Side-chain changes in an antibody Fv against a Mucilaginibacter cold shock protein

The starting design is an antibody Fv that has no reliably predicted position on its target, a CspA-family cold shock protein from Mucilaginibacter. All structures and outcomes described here are computational predictions, and none comes from an experiment.

Target sequence: MATSQNQKAYVTDMERDLTFFGSVKSLTEHNGILTICMSEAAVYEYSSSNYLYQEVEISFSRPKSVIHIEEA

Starting Fv: VH: QVQLVQSGAEVKKPGASVKVSCKASGYTSTSRYMNWVRQAPRQGLEWMGMINLYSDNTRYAQKFKDRVTMTRDTSTSTVYMELSSLRSEDTAVYYCARLEFNPGFARAFDYWGQGTLVTVSS VL: DIVMTQTPLSLSVTPGQPASISCRSSESLVNRFGKNSLYWYLHKPGQPPQLLIYLASNRYSGVPDRFSGSGSGTDFTLKISRVEAEDVGVYYCMQNRQFPFTFGGGTKVEIK

Co-folded model of the target and the binder:
Amino acid sequence: MATSQNQKAYVTDMERDLTFFGSVKSLTEHNGILTICMSEAAVYEYSSSNYLYQEVEISFSRPKSVIHIEEA
Amino acid sequence: QVQLVQSGAEVKKPGASVKVSCKASGYTSTSRYMNWVRQAPRQGLEWMGMINLYSDNTRYAQKFKDRVTMTRDTSTSTVYMELSSLRSEDTAVYYCARLEFNPGFARAFDYWGQGTLVTVSS
Amino acid sequence: DIVMTQTPLSLSVTPGQPASISCRSSESLVNRFGKNSLYWYLHKPGQPPQLLIYLASNRYSGVPDRFSGSGSGTDFTLKISRVEAEDVGVYYCMQNRQFPFTFGGGTKVEIK
């Protein structure tokens, strides 16, 4: 898990209806909260697949229960 | 195993409203979208809209936008679809269907309720 | 709205023989990830619809390998290599490339 740095992944926040597609720089979990750092992440509205914008780098912390991750 | 159990058949007059329920059981996951799809007699399937089971945000097909309301009750793992100003053309079997993740950014209806017949007649 | 056109409207198939169902969309179903947002469902008599194929060509869990999907862009095909009695029902393609999600008109498969 923590050794998956720079792997492309789809990270979907089901509560916010967002999918981030990009390189995972780090992924850690503490007390049911995932902290995810990604680079070159394309951001999509999950329900429509519509592209929204791109982030050079993002970091966020979200409950594990609302996050779905799939390696590319 | 996930089961989606819907409320029973209803008979309505034109102009009335109907509220159909869909309760998840077996697995109590509420982490997905619930969709409503209907099938009129001798017709195909028609998507009506969906509700995000985390945020309660909704999206309705334009055809139904002014007449449909989808809500949920998190304490009972139940979603509702209410269709107002009923017409005879609304006679159909109404299904709830769960939109779930599958590999490769798929969004498929993997579980469906048993269907609820709504008959609208004068 | 994306229009989904299925052919034929019905099939009458001798058991053990193949069947082929076509689905054509009015717009490309390729999403930004290069995947076809095309799904196949079977609606058997007396049961709710069930998922068969996702993203044009992937069998859902538990679906027999006699079912296969193919196609890309606007032209898609569902094939049943050997039709069995349990395959009777109405087959629907669906797109969710854009809202509203839309279904094909259905193809009824019967055993003759």

Residues are numbered sequentially along each chain, rather than by an antibody convention. Heavy-chain and light-chain residues belong to the binder. Each mutant is compared with the parent, meaning the best design up to that point.

1. If heavy-chain Ser55Asn is introduced, binding to the target is predicted to weaken. The change replaces a small hydroxyl side chain in CDR-H2 with a larger amide. Neither version is placed firmly enough to tie the loss to a contact, and the starting design remains the parent.

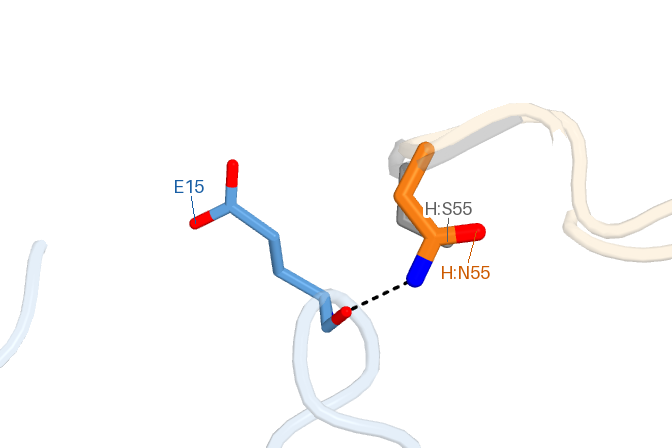
Heavy-chain Ser55Asn beside target Glu15, with the old side chain gray, the new one orange and the target blue. Dashes in these pictures mark polar contacts in a single prediction; the text counts only contacts that most of the models share.

2. Heavy-chain Phe101Trp is computed to give weaker binding. This CDR-H3 position stays aromatic but acquires a bulkier ring system and a hydrogen-bond donor. With the complex uncertain both before and after, there is no telling which difference matters. Phenylalanine stays.

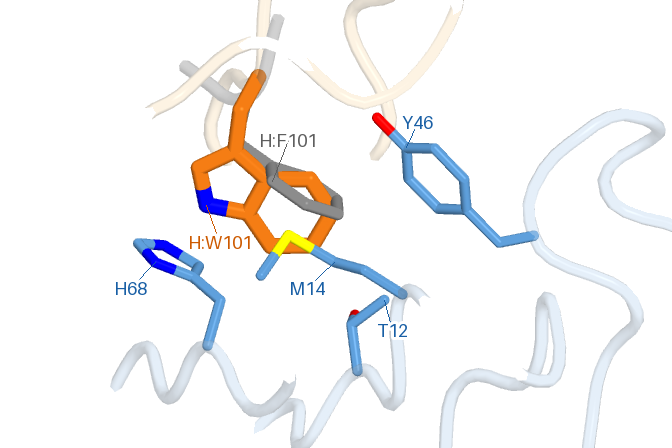
Heavy-chain Phe101Trp with target Thr12, Met14, Tyr46 and His68.

3. Heavy-chain Tyr54Val is unfavorable for predicted binding. Valine removes both a ring and a hydroxyl from CDR-H2, so lost reach is a plausible cause, though neither structure is dependable enough to show it. The parent keeps its tyrosine.

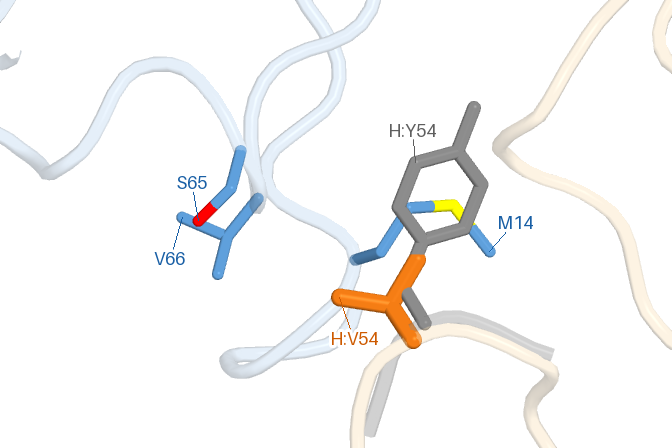
Heavy-chain Tyr54Val near target Met14, Ser65 and Val66, with the parent superposed on the mutant's pose.

4. If light-chain Phe33Tyr is introduced, binding is expected to weaken. The only addition is a hydroxyl at the tip of a CDR-L1 ring. The Fv still lacks a well-defined position, so contacts offer no explanation, and the change is dropped.

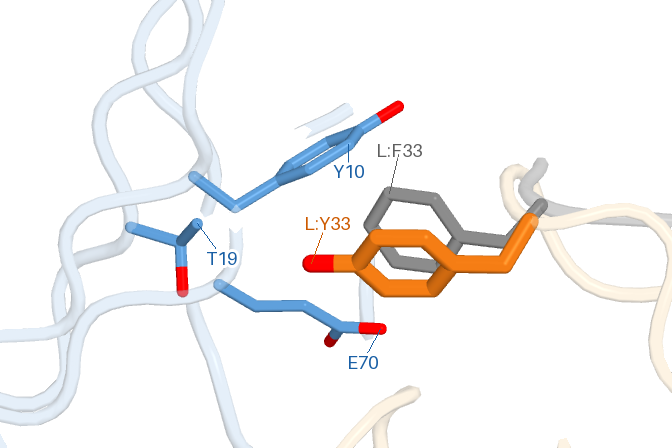
Light-chain Phe33Tyr near target Tyr10, Thr19 and Glu70, with the parent superposed on the mutant's pose.

5. For light-chain Arg32Phe, the computed result is tighter binding. The Fv now settles into a credible orientation, with the new CDR-L1 ring lying against target Tyr44, Asn50 and Tyr51. This strand surface, with its two tyrosines, probably suits a flat hydrophobic group better than a long, flexible, charged one. The mutant becomes the parent.

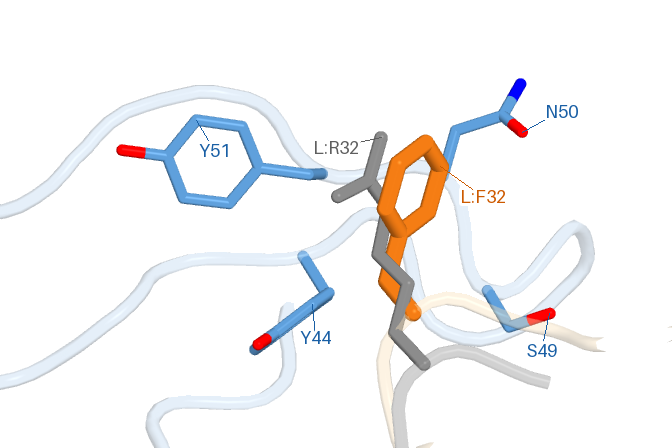
Light-chain Arg32Phe with target Tyr44, Ser49, Asn50 and Tyr51.

6. Heavy-chain Arg107Phe is predicted to be strongly unfavorable. In the parent, this CDR-H3 arginine hydrogen-bonds to the backbone of target Tyr46 and Ser47, makes another hydrogen bond to Ser49, and leans against Tyr46. Phenylalanine could offer packing but has no donors for that network, which probably explains why the mutant can no longer be placed reliably. Arginine is retained.

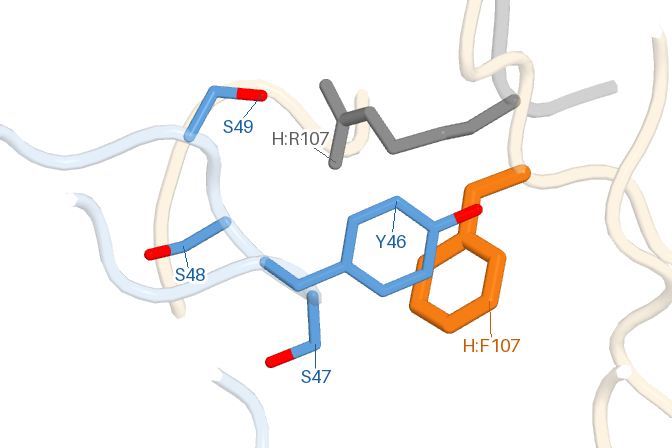
Heavy-chain Arg107Phe with target Tyr46, Ser47, Ser48 and Ser49.

7. If light-chain Phe32Ile is introduced, modelled binding weakens. The parent's ring covers target Tyr44, Asn50 and Tyr51, whereas isoleucine leaves the docking uncertain. Hydrophobicity alone seems insufficient here, perhaps because a short, branched side chain cannot present the same broad face. Phenylalanine stays.

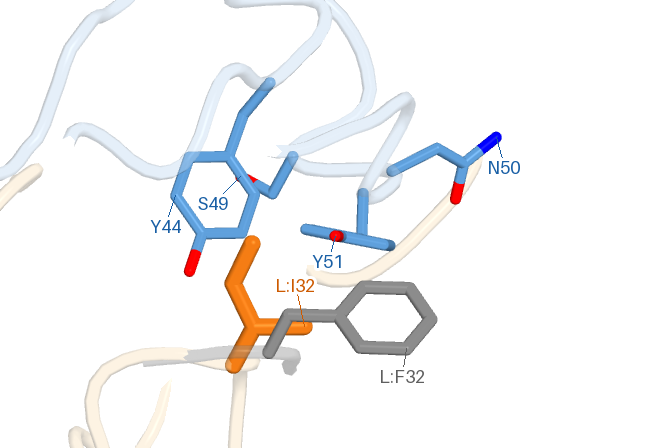
Light-chain Phe32Ile with target Tyr44, Ser49, Asn50 and Tyr51.

8. Heavy-chain Asn52Phe gives much weaker computed binding. The CDR-H2 asparagine hydrogen-bonds to the backbone of Met14, in a target loop. Phenylalanine cannot make that bond and may be too bulky for the space, although the mutant complex is too uncertain to demonstrate crowding. The parent is unchanged.

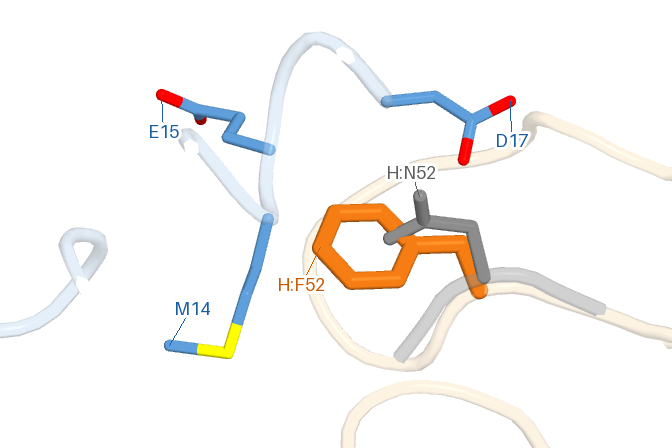
Heavy-chain Asn52Phe near target Met14, Glu15 and Asp17, with the mutant superposed on the parent's pose.

9. Light-chain Phe99Tyr is unfavorable in the prediction. The parent's CDR-L3 ring rests on target Ser47 and Ser48, in a short helical segment, while the mutant has no settled orientation. Nearby serines might seem to invite a hydroxyl, but a hydrogen bond needs suitable geometry, and this site may not provide it. The change is discarded.

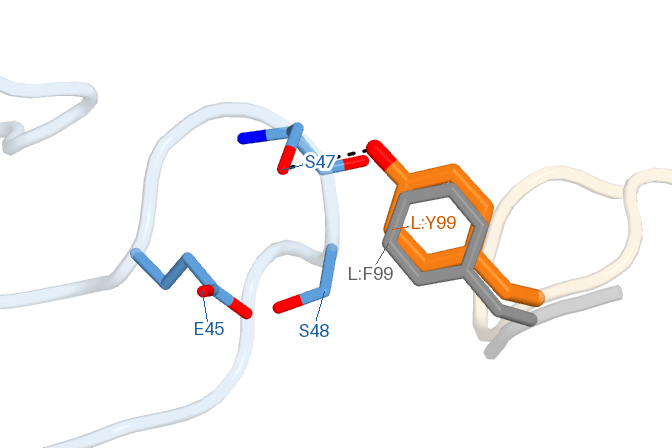
Light-chain Phe99Tyr with target Glu45, Ser47 and Ser48.

10. If heavy-chain Asn52Leu is introduced, predicted binding weakens. Leucine is close to asparagine in shape, yet its side chain cannot hydrogen-bond to the backbone of target Met14, and the placement again becomes doubtful. Together with the larger loss for phenylalanine, this suggests that the polar amide matters and that extra bulk adds a further penalty. Asparagine is kept.

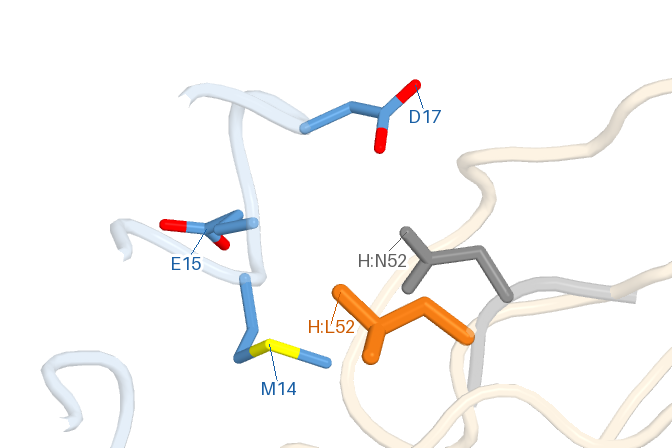
Heavy-chain Asn52Leu with target Met14, Glu15 and Asp17.

11. For heavy-chain Arg32Pro, the computed result is much tighter binding. Arginine at this CDR-H1 position touches target Met14; proline preserves that contact and also meets Tyr46. Its compact, nonpolar ring appears well suited to the methionine and tyrosine. Proline also restricts the backbone and may steady the loop, which could help explain so large a gain from a modest difference in contacts. This mutant is carried forward as the parent.

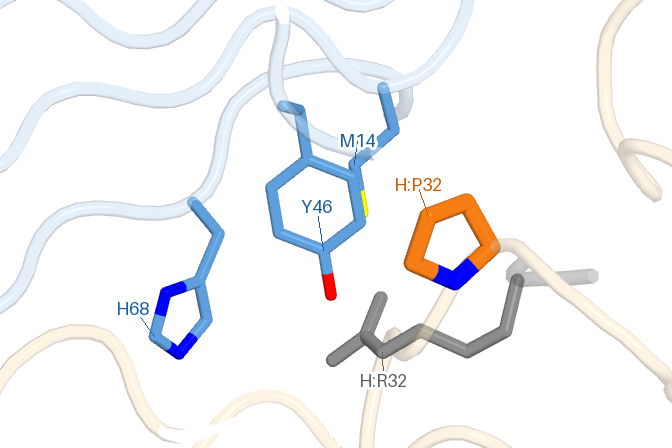
Heavy-chain Arg32Pro with target Met14, Tyr46 and His68.

12. Heavy-chain Tyr33His is unfavorable for modelled binding. The CDR-H1 tyrosine hydrogen-bonds to target Asp17 and lies against Asp17, Tyr46 and Ser47, but histidine retains only the Ser47 contact. The surroundings adjust: heavy-chain Met50 and Leu99 now touch target Ser47, light-chain Phe99 loses its contact with that serine, and heavy-chain Glu100 gains a backbone hydrogen bond to target Tyr46. The additions apparently do not make up for the reach of the longer phenol, so tyrosine stays.

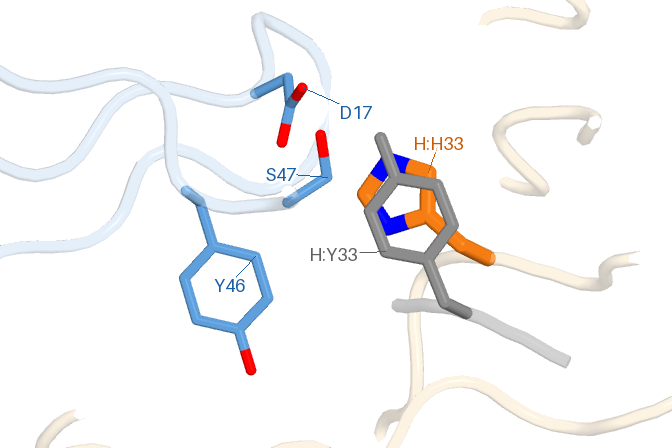
Heavy-chain Tyr33His with target Asp17, Tyr46 and Ser47.

13. If light-chain Phe33Arg is introduced, binding is predicted to weaken sharply. Phenylalanine sits against target Phe21 and Tyr44. Arginine instead packs against and hydrogen-bonds to target Tyr10, and forms a salt bridge with Glu70. Its neighbor, light-chain Phe32, leaves target Tyr51 and picks up Tyr10, Thr19 and Ser49. The new polar contacts look attractive, but they carry a desolvation cost and probably cannot repay the lost aromatic packing. The parent stands.

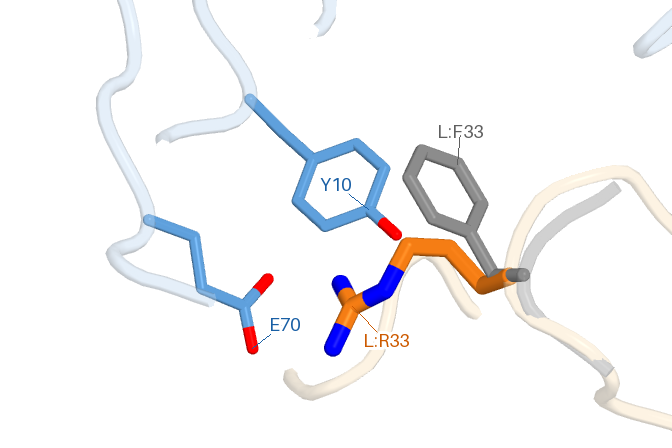
Light-chain Phe33Arg near target Tyr10 and Glu70, with the parent superposed on the mutant's pose.

14. Heavy-chain Phe105Gly is computed to bind more tightly. The change gives up a CDR-H3 ring that contacts target Tyr10, Thr19 and Tyr44, and the glycine backbone makes a hydrogen bond to target Glu70. Glycine can adopt conformations that other residues disfavor, so it may let the loop approach the glutamate more closely. The ring may also have been an awkward fit despite its contacts. The mutant becomes the parent.

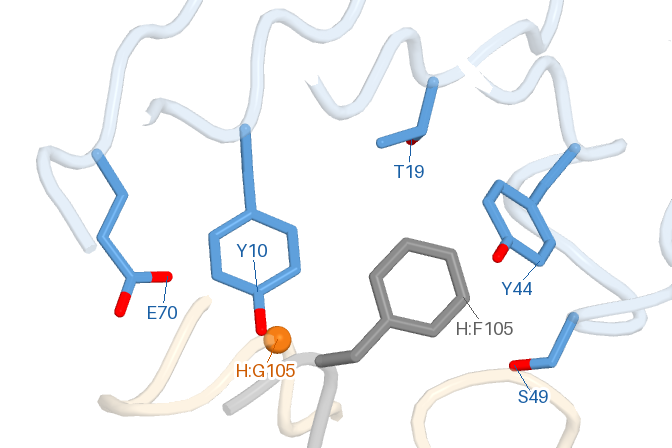
Heavy-chain Phe105Gly with target Tyr10, Thr19, Tyr44, Ser49 and Glu70.

15. Light-chain Phe32Met is predicted to be unfavorable. In the current parent, the ring spans target Tyr44 and Tyr51, whereas methionine reaches only Tyr51. Arginine, isoleucine and methionine all fall short of phenylalanine here, which is consistent with a preference for a rigid aromatic face that engages both tyrosines. Phenylalanine is retained.

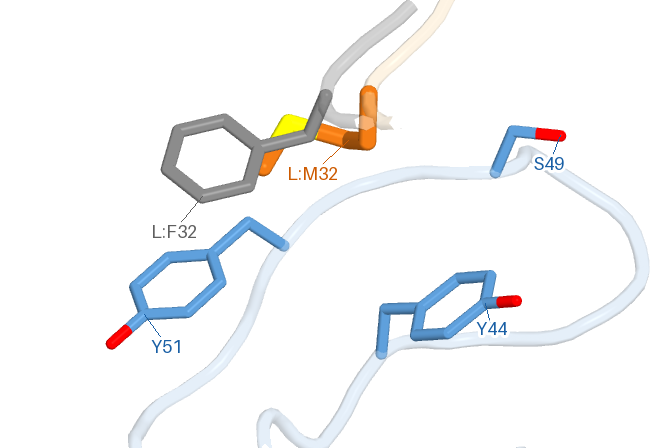
Light-chain Phe32Met with target Tyr44, Ser49 and Tyr51.

The best design overall combines light-chain Arg32Phe with heavy-chain Arg32Pro and Phe105Gly. It is predicted to bind far better than the starting Fv, and its interface is modelled with confidence.

Final Fv: VH: QVQLVQSGAEVKKPGASVKVSCKASGYTSTSPYMNWVRQAPRQGLEWMGMINLYSDNTRYAQKFKDRVTMTRDTSTSTVYMELSSLRSEDTAVYYCARLEFNPGGARAFDYWGQGTLVTVSS VL: DIVMTQTPLSLSVTPGQPASISCRSSESLVNFFGKNSLYWYLHKPGQPPQLLIYLASNRYSGVPDRFSGSGSGTDFTLKISRVEAEDVGVYYCMQNRQFPFTFGGGTKVEIK

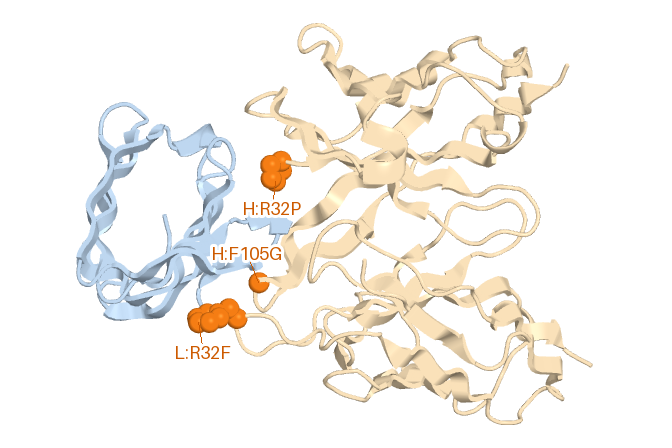
The whole final complex, with the target pale blue, the binder pale orange and the side chains that differ from the start as orange spheres.

For this target, the predictions favor aromatic packing supported by well-placed hydrogen bonds. On the light-chain side, they prefer phenylalanine at position 32 against target Tyr44 and Tyr51, at 33 against Tyr10, Phe21 and Tyr44, and at 99 against Ser47 and Ser48. Around target Met14, they favor a compact heavy-chain Pro32 together with the rings of heavy-chain Tyr54 and Phe101. In the final complex, that tyrosine also reaches target Glu15 and Val66, and that phenylalanine meets target Thr12, Tyr46 and His68.

The favored polar anchors are heavy-chain Tyr33 to target Asp17, heavy-chain Asn52 to the target Met14 backbone, and heavy-chain Arg107 to target Ser49 and the backbone of Tyr46 and Ser47. Glycine is preferred to phenylalanine at heavy-chain 105, where it joins heavy-chain Gly104 in offering backbone hydrogen bonds to target Glu70. Heavy-chain Arg59 also forms a salt bridge with target Glu45, and light-chain Arg97 hydrogen-bonds to target Asn50, though no mutant tests either.

The predictions argue most strongly against putting phenylalanine in place of heavy-chain Asn52 or Arg107, or arginine in place of light-chain Phe33. Even conservative changes lower predicted binding, including tyrosine at light-chain 33 or 99, tryptophan at heavy-chain 101 and asparagine at heavy-chain 55. The favored binder keeps its rings on the target's aromatic surface, preserves its hydrogen bonds to the target backbone, and leaves the middle of CDR-H3 small.